Side-chain replacements in a minibinder against a Bacteroidales 8-oxo-dGTP diphosphatase

Target, 8-oxo-dGTP diphosphatase: MSTQEDIIDVVAAVVRDDDRYLCVQRRRSHRAYNSEHWEFPGGKVKAGESRHEALLREIREEMDWDVYVGRPLGCVVHAYPDFTIRLWPYLCKPGDGPFTLLEHLDARWLTREEAEGLNWTAADRQVLALLP

Starting minibinder, 90 residues: GNHLRRAIRILRKIIKPLEDKINKAEAIIDPLYELEGIFEEAGLTELAEEANDTAWKYYKHDTKLLLKLIPIKQILNKVEKALEDAENNQ

In silico complex, binder last:
Amino acid sequence: MSTQEDIIDVVAAVVRDDDRYLCVQRRRSHRAYNSEHWEFPGGKVKAGESRHEALLREIREEMDWDVYVGRPLGCVVHAYPDFTIRLWPYLCKPGDGPFTLLEHLDARWLTREEAEGLNWTAADRQVLALLP
Amino acid sequence: GNHLRRAIRILRKIIKPLEDKINKAEAIIDPLYELEGIFEEAGLTELAEEANDTAWKYYKHDTKLLLKLIPIKQILNKVEKALEDAENNQ
Repeated sequence: MSTQEDIIDVVAAVVRDDDRYLCVQRRRSHRAYNSEHWEFPGGKVKAGESRHEALLREIREEMDWDVYVGRPLGCVVHAYPDFTIRLWPYLCKPGDGPFTLLEHLDARWLTREEAEGLNWTAADRQVLALLP
Repeated sequence: GNHLRRAIRILRKIIKPLEDKINKAEAIIDPLYELEGIFEEAGLTELAEEANDTAWKYYKHDTKLLLKLIPIKQILNKVEKALEDAENNQ
């Protein structure tokens, strides 16, 4: 580690339906290492929130959707050029109704094997090893 | 001021019972997850499935409580920010 300490706690919803997982594609941004890469839906934990609260809030904001939050799948730490992420994935079940993509380019329900072929962010690629 | 502090106290009185129920659910969930693991190691597949299914009933209940809690905590956070801003601008 040779960069300034800027650690960001992020939650991710690993939403599973049968043998398929919900994978979402980020919008284009000036950060080439994440621009249009694939991830699990989620976002930063805000001050005063638990990780479960942050996860449910982010899914509503990004997808107008609710999921059932289950057990944690561990923690992934990854150093990007600008900051270090501590990524907290949770196994989830889909909630009622469809979702709407409010912030992402695309969403796909993929088996683990299919998901491995996507261009994941570096942090979320490590979450693939934690999938049940 | 004093009005914002009173609002914070009221919001915390609403929040506390929801948090207590969430904490009680988590106290049940964690041992059920441990039992699922023990049953899988012992080759007791049907018991492992029962433990997992039971844990998901509590996970779903916990999620519903969290969804009620979130908007109330959003109000609390805004009031706390307003109080901080007011006291910093004195």

The site on the target combined a helix bearing H52, E53, L56, R57 and R60 with strand residues V67 to R71 and L91 to K93, bordered by loop residues G48, D66 and P72. Helix 2 of the binder lay across it, presenting W56, Y59, K60, T63, L66, L67, I70 and K73, while Y33 on helix 1 reached target R71. All structures and outcomes here were predicted by computer, and binding was never measured.

Replacing the binder's tryptophan with isoleucine, W56I, sent computed binding sharply down. The indole had spread over target Y68, V69, G70, L91, C92 and K93, and without it the model could not place the binder reliably. A compact, branched side chain probably could not cover this broad patch of strands.

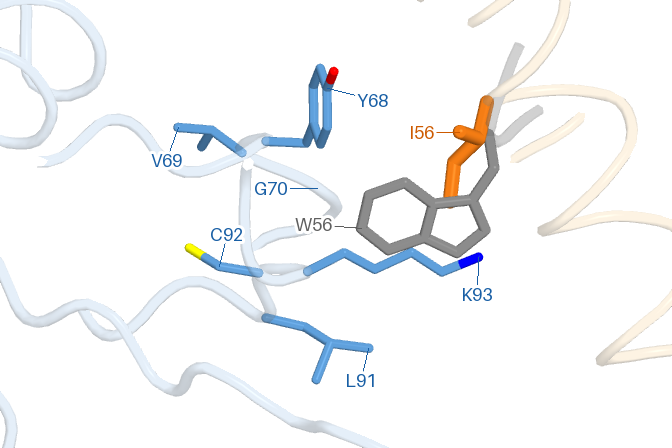
W56I laid onto the earlier design's pose, with the old side chain gray, the new one orange, and target Y68, V69, G70, L91, C92 and K93 blue. These views use one predicted model apiece and draw its polar contacts as dashes; only those that persist from model to model count as bonds in the text.

The I70K variant was predicted to bind far worse than the starting design. Binder I70 had rested against target E53 and L56, whereas the lysine variant had no dependable pose. Lysine might have paired with the glutamate, but nonpolar contact with the leucine seemed to matter more.

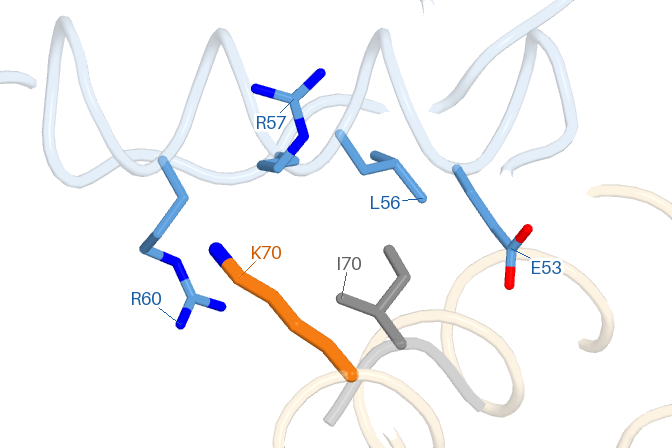
I70K with target E53, L56, R57 and R60.

T63M and K73Q, made together, were computed to be strongly unfavorable. Binder T63 had touched target L56 and Y68 and hydrogen-bonded to the V69 backbone. Binder K73 had formed a salt bridge with target E53 and a hydrogen bond to the G48 backbone. The new complex was too uncertain to read, and the loss could not be divided between the replacements.

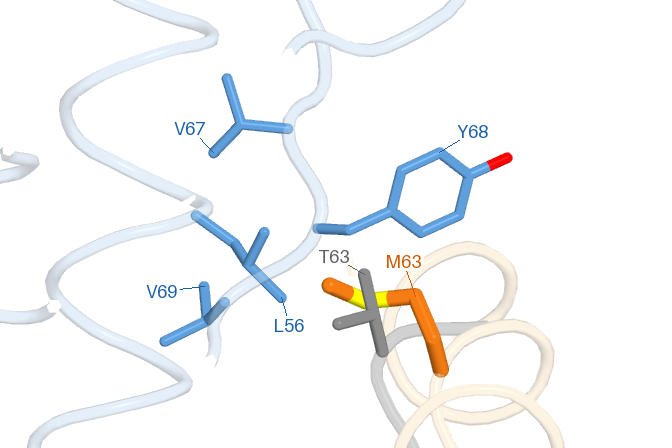
T63M with target L56, V67, Y68 and V69.

L44M, in a binder loop, left computed binding about level. Neither leucine nor methionine kept in contact with the target, so this exchange of similar nonpolar side chains presumably had little to act on. The starting design remained the running best.

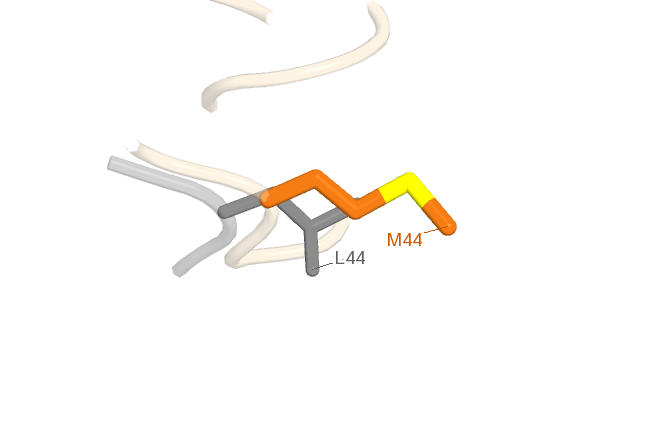
L44M, with no target residue near enough to be drawn.

With W56F, the design was much less likely to bind, by the model. Tryptophan's contacts across target Y68 to G70 and L91 to K93 gave way to an unresolved placement. Aromatic character alone was apparently insufficient, perhaps because a single ring could not span both stretches of strand as the fused rings had.

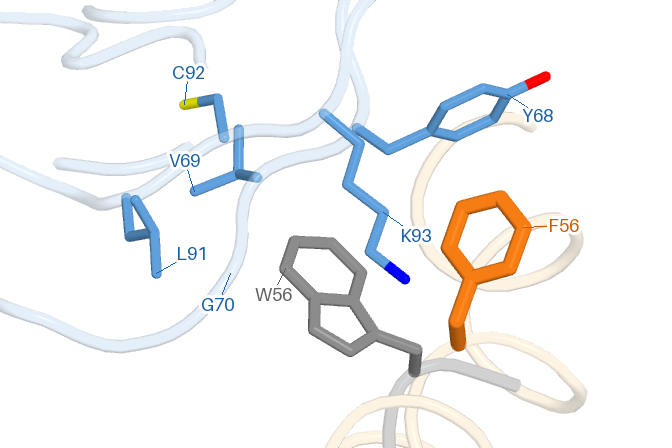
W56F with target Y68, V69, G70, L91, C92 and K93.

K73Y was expected to hurt binding severely. The lysine had lain along target E53, paired with its charge and donated a hydrogen bond to the G48 backbone. With tyrosine, no trustworthy arrangement emerged. A neutral, rigid ring seemed a poor substitute for a flexible chain ending in a positive charge.

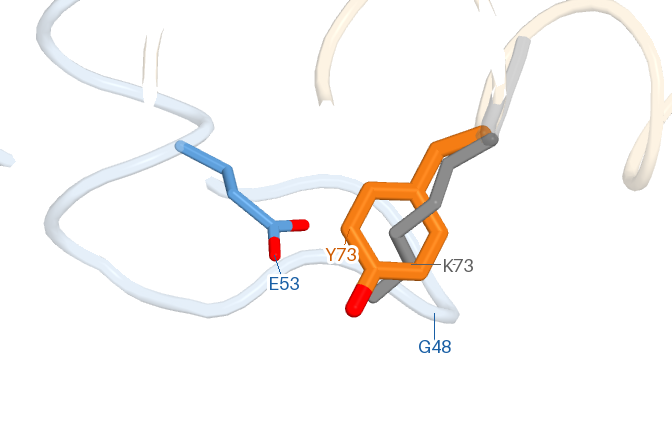
K73Y laid onto the earlier design's pose, with target G48 and E53.

For Y59N combined with T63M, computed binding fell a long way. Binder Y59 had covered target V69, G70 and R71, while asparagine only hydrogen-bonded to the V69 backbone. Methionine touched target L56, Y68 and V69 but lacked threonine's hydrogen bond.

Elsewhere, binder W56 lost touch with target L91 and C92, and binder Y33 gave up its hydrogen bond to target R71 while gaining contact with G70. A new salt bridge from binder E36 to target R71 did not compensate. T63M had now appeared in two unfavorable pairs, which cast suspicion on it without isolating its effect.

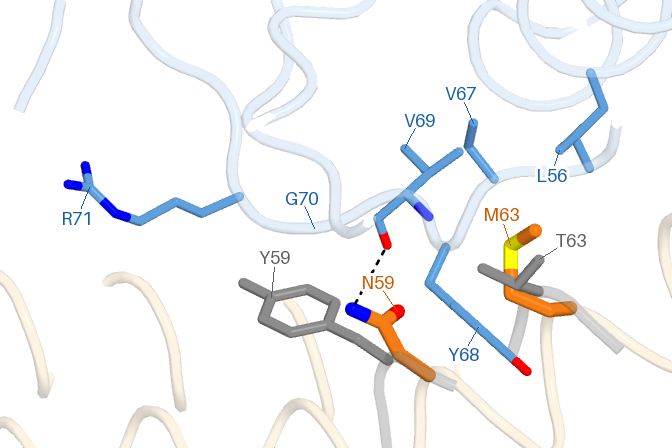
T63M and Y59N with target L56 and V67 to R71.

D62Q, on helix 2, was predicted to bind better and became the running best. Both aspartate and glutamine only grazed target H52, but binder Y59 gained a hydrogen bond to the backbone of target R71. The benefit may have been indirect, since glutamine removes a charge and generally suits a helix better than aspartate does.

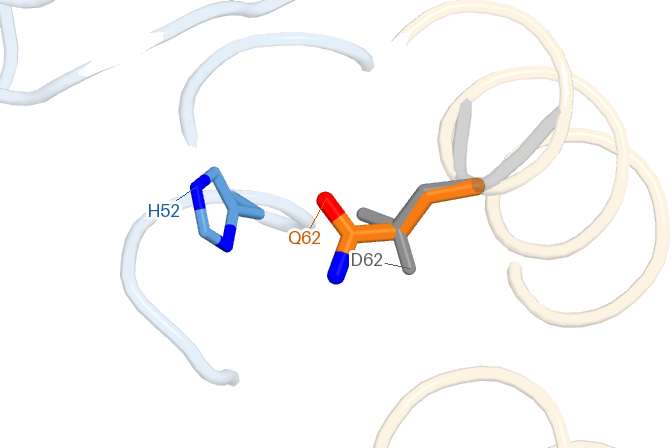
D62Q with target H52.

Adding L67S to that design was computed to be unfavorable. Leucine had leaned on target L56 and D66, and serine exchanged those contacts for a hydrogen bond to target R60. A small polar group, which must compete with water for its partner, probably could not repay the lost packing.

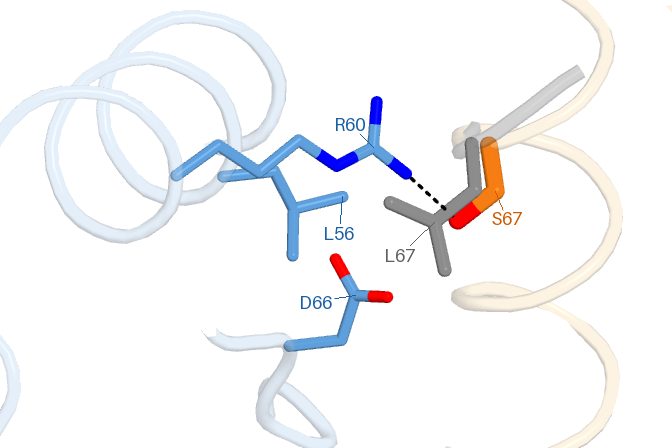
L67S with target L56, R60 and D66.

Q74Y was expected neither to help nor to hurt, and was not kept. This helix 2 glutamine had only brushed target R57, and tyrosine found no lasting partner. The position seemed too peripheral for a larger ring to add anything.

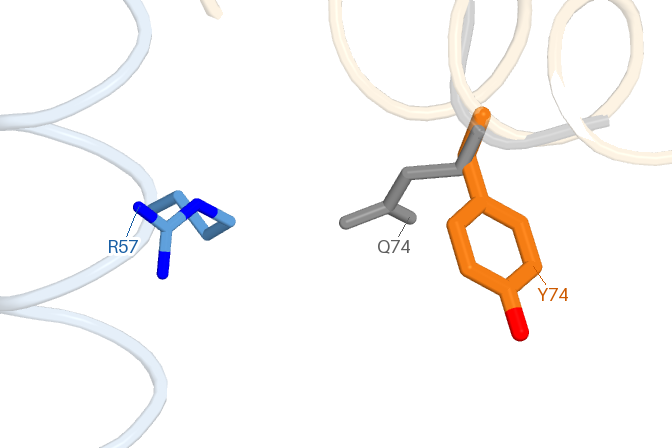
Q74Y with target R57.

The pair E26Q and K60I raised computed binding, and both joined D62Q in the running best. Position 26, on helix 1, stayed in marginal contact with target H52. At binder position 60, isoleucine lay against target Y68 as lysine had. A fully nonpolar side chain may have suited that ring better, but the contacts did not show which replacement was responsible.

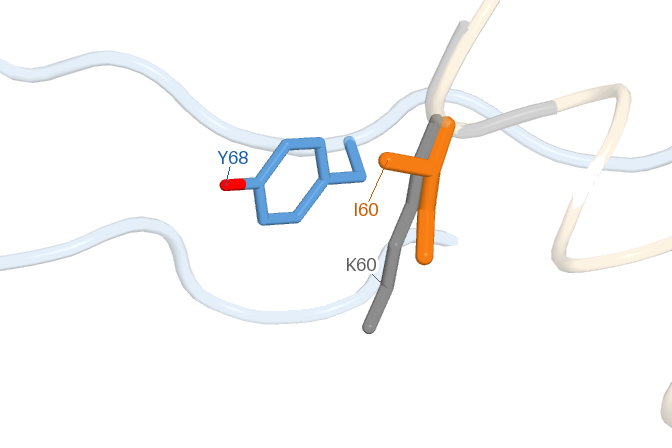
K60I with target Y68.

By the model, the L67I variant was about as likely to bind as the running best, so leucine stayed. Isoleucine kept the contact with target D66 and lost the one with L56. Set beside the serine result, this suggested that nonpolar bulk mattered more here than its exact branching.

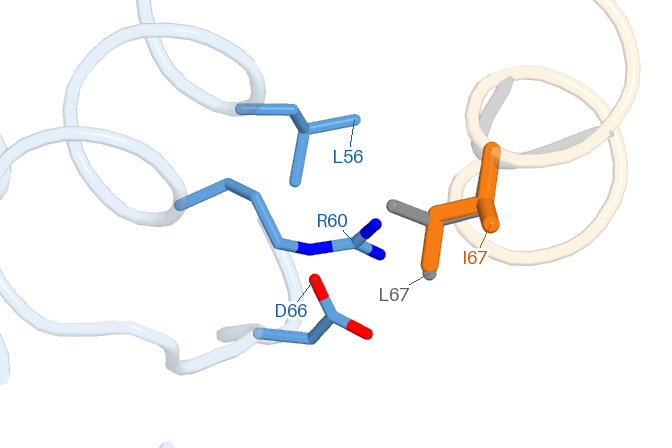
L67I with target L56, R60 and D66.

Y59L together with the reversion I60K was predicted to bind worse. Leucine reached only target G70, where tyrosine had also met V69 and R71, and the restored lysine still touched target Y68. The salt bridge from binder E36 to target R71 appeared again. The decline fitted a preference for isoleucine at position 60, although Y59L could also have contributed.

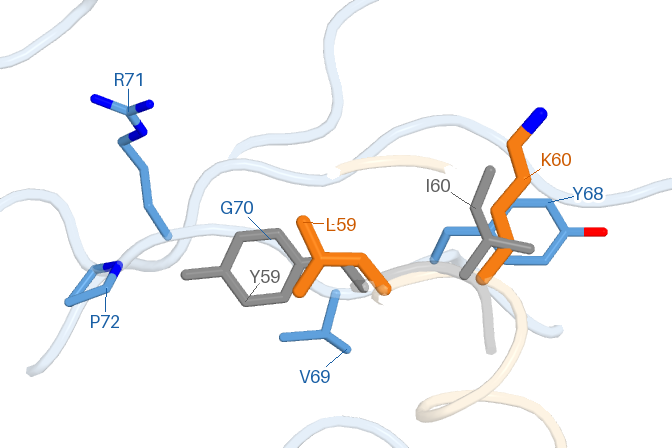
Y59L and I60K with target Y68 to P72.

L66Y was computed to be roughly neutral and was not carried forward. Leucine had sat against H52 and L56 on the target helix, and tyrosine retained both while adding E53. There was evidently room for a ring, but the wider contact brought no predicted advantage.

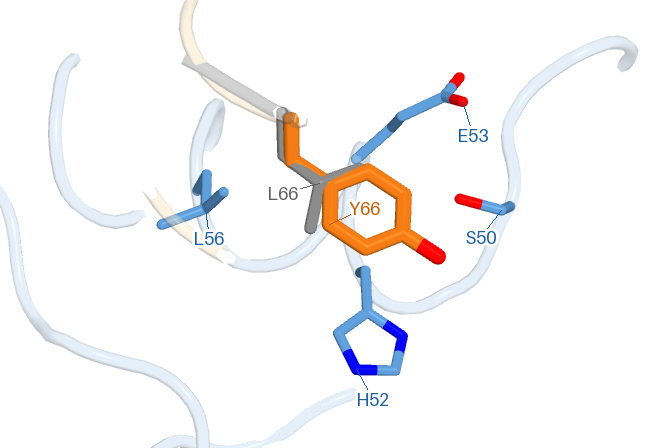
L66Y with target S50, H52, E53 and L56.

After K73G, computed binding went down. Glycine made no persistent contact, so the salt bridge to target E53 and the hydrogen bond to the G48 backbone were gone. Glycine may also have loosened the helix, but the tyrosine and glycine results together pointed to the value of lysine's own interactions.

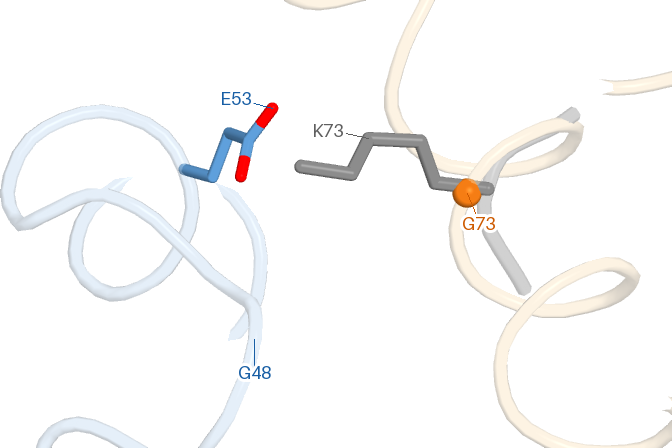
K73G with target G48 and E53.

A variant carrying T63F and I70K was predicted to bind far worse than the running best. The original residues had both touched target L56, with threonine also bonding to the V69 backbone, and the model settled on no convincing complex without them. Phenylalanine may have crowded the strand, but I70K alone had already been very damaging in the starting design, so the share due to T63F was unknown.

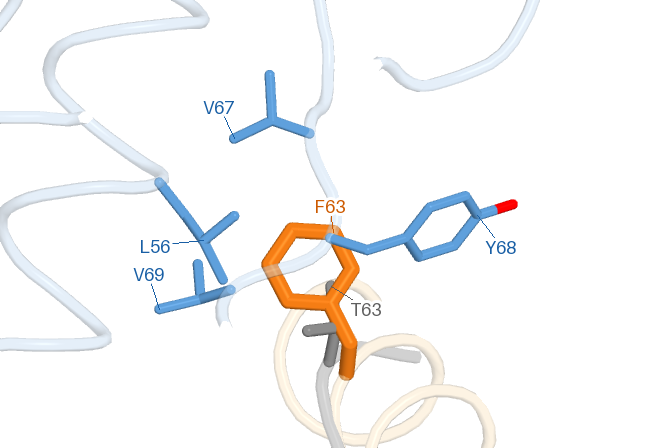
T63F laid onto the earlier design's pose, with target L56, V67, Y68 and V69.

Y59A made binding more likely, by the model, and entered the running best. Alanine only skimmed target V69 and G70, giving up tyrosine's packing on those residues and R71. Meanwhile binder Y33 gained a hydrogen bond to the backbone of target R71, and binder E36 formed a salt bridge with its side chain.

Removing the ring plausibly gave helix 1 better access to the arginine. The same salt bridge had accompanied asparagine and leucine at position 59, in unfavorable variants that each carried a second replacement, so it did not by itself guarantee a gain.

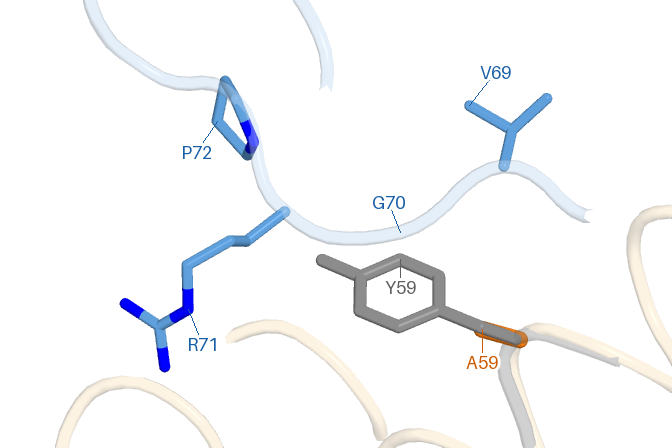
Y59A with target V69, G70, R71 and P72.

On this background, W56D was expected to hurt binding, and tryptophan was retained. Aspartate traded the broad coverage of target Y68 to G70 and L91 to K93 for a salt bridge with K93, while binder Y33 picked up target G70 and P72. Unlike the isoleucine and phenylalanine variants, this one held a defined pose, possibly helped by the replacements already carried forward. A charge pair still seemed no match for the indole.

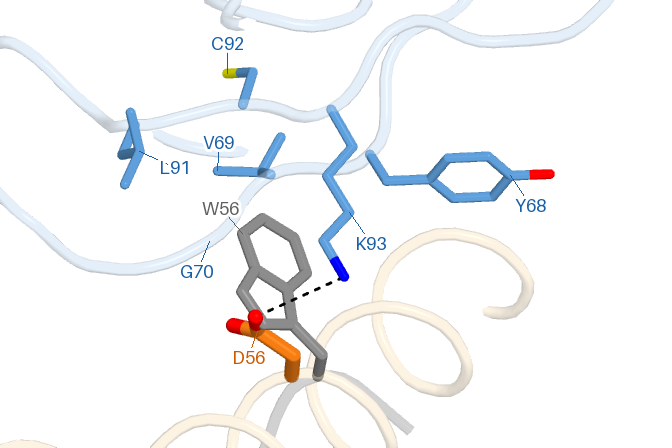
W56D with target Y68, V69, G70, L91, C92 and K93.

The best design overall carried E26Q, Y59A, K60I and D62Q. It was predicted to bind far better than the start, and its interface was modelled with confidence.

Final sequence: GNHLRRAIRILRKIIKPLEDKINKAQAIIDPLYELEGIFEEAGLTELAEEANDTAWKYAIHQTKLLLKLIPIKQILNKVEKALEDAENNQ

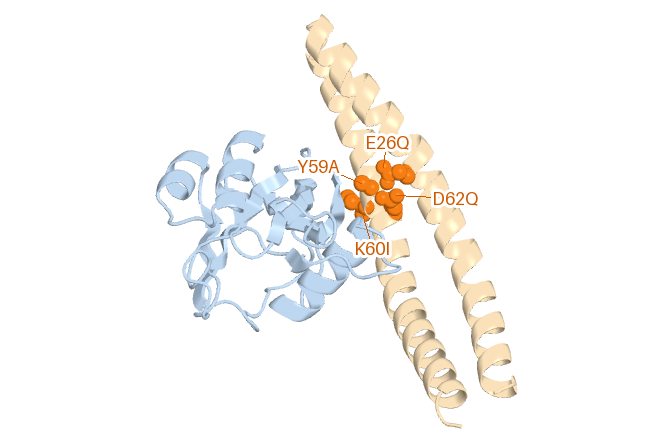
The whole final complex, with the target pale blue, the binder pale orange, and side chains that differ from the start as orange spheres.

The predictions favored a binder with tryptophan at position 56, spanning the target strands from Y68 to G70 and L91 to K93, and lysine at 73, meeting target E53 and the G48 backbone. Between them, they favored nonpolar bulk around target L56: isoleucine at binder position 70, leucine or isoleucine at 67, and leucine or tyrosine at 66. Threonine at 63 combined packing with a hydrogen bond to the target V69 backbone, though the evidence against larger residues there came only from paired replacements.

Near target R71, the model preferred a small alanine at binder position 59, with binder Y33 and E36 engaging the arginine. It also preferred glutamine to aspartate at 62, and favored isoleucine at 60 together with glutamine at 26. Binder E19 remained near the like charge of target E53, a possible repulsion that no variant tested. The changes to avoid, by these predictions, were smaller side chains at binder position 56, serine at 67, lysine at 70 and loss of the lysine at 73. At both 56 and 67, a new polar interaction failed to make up for the packing it displaced.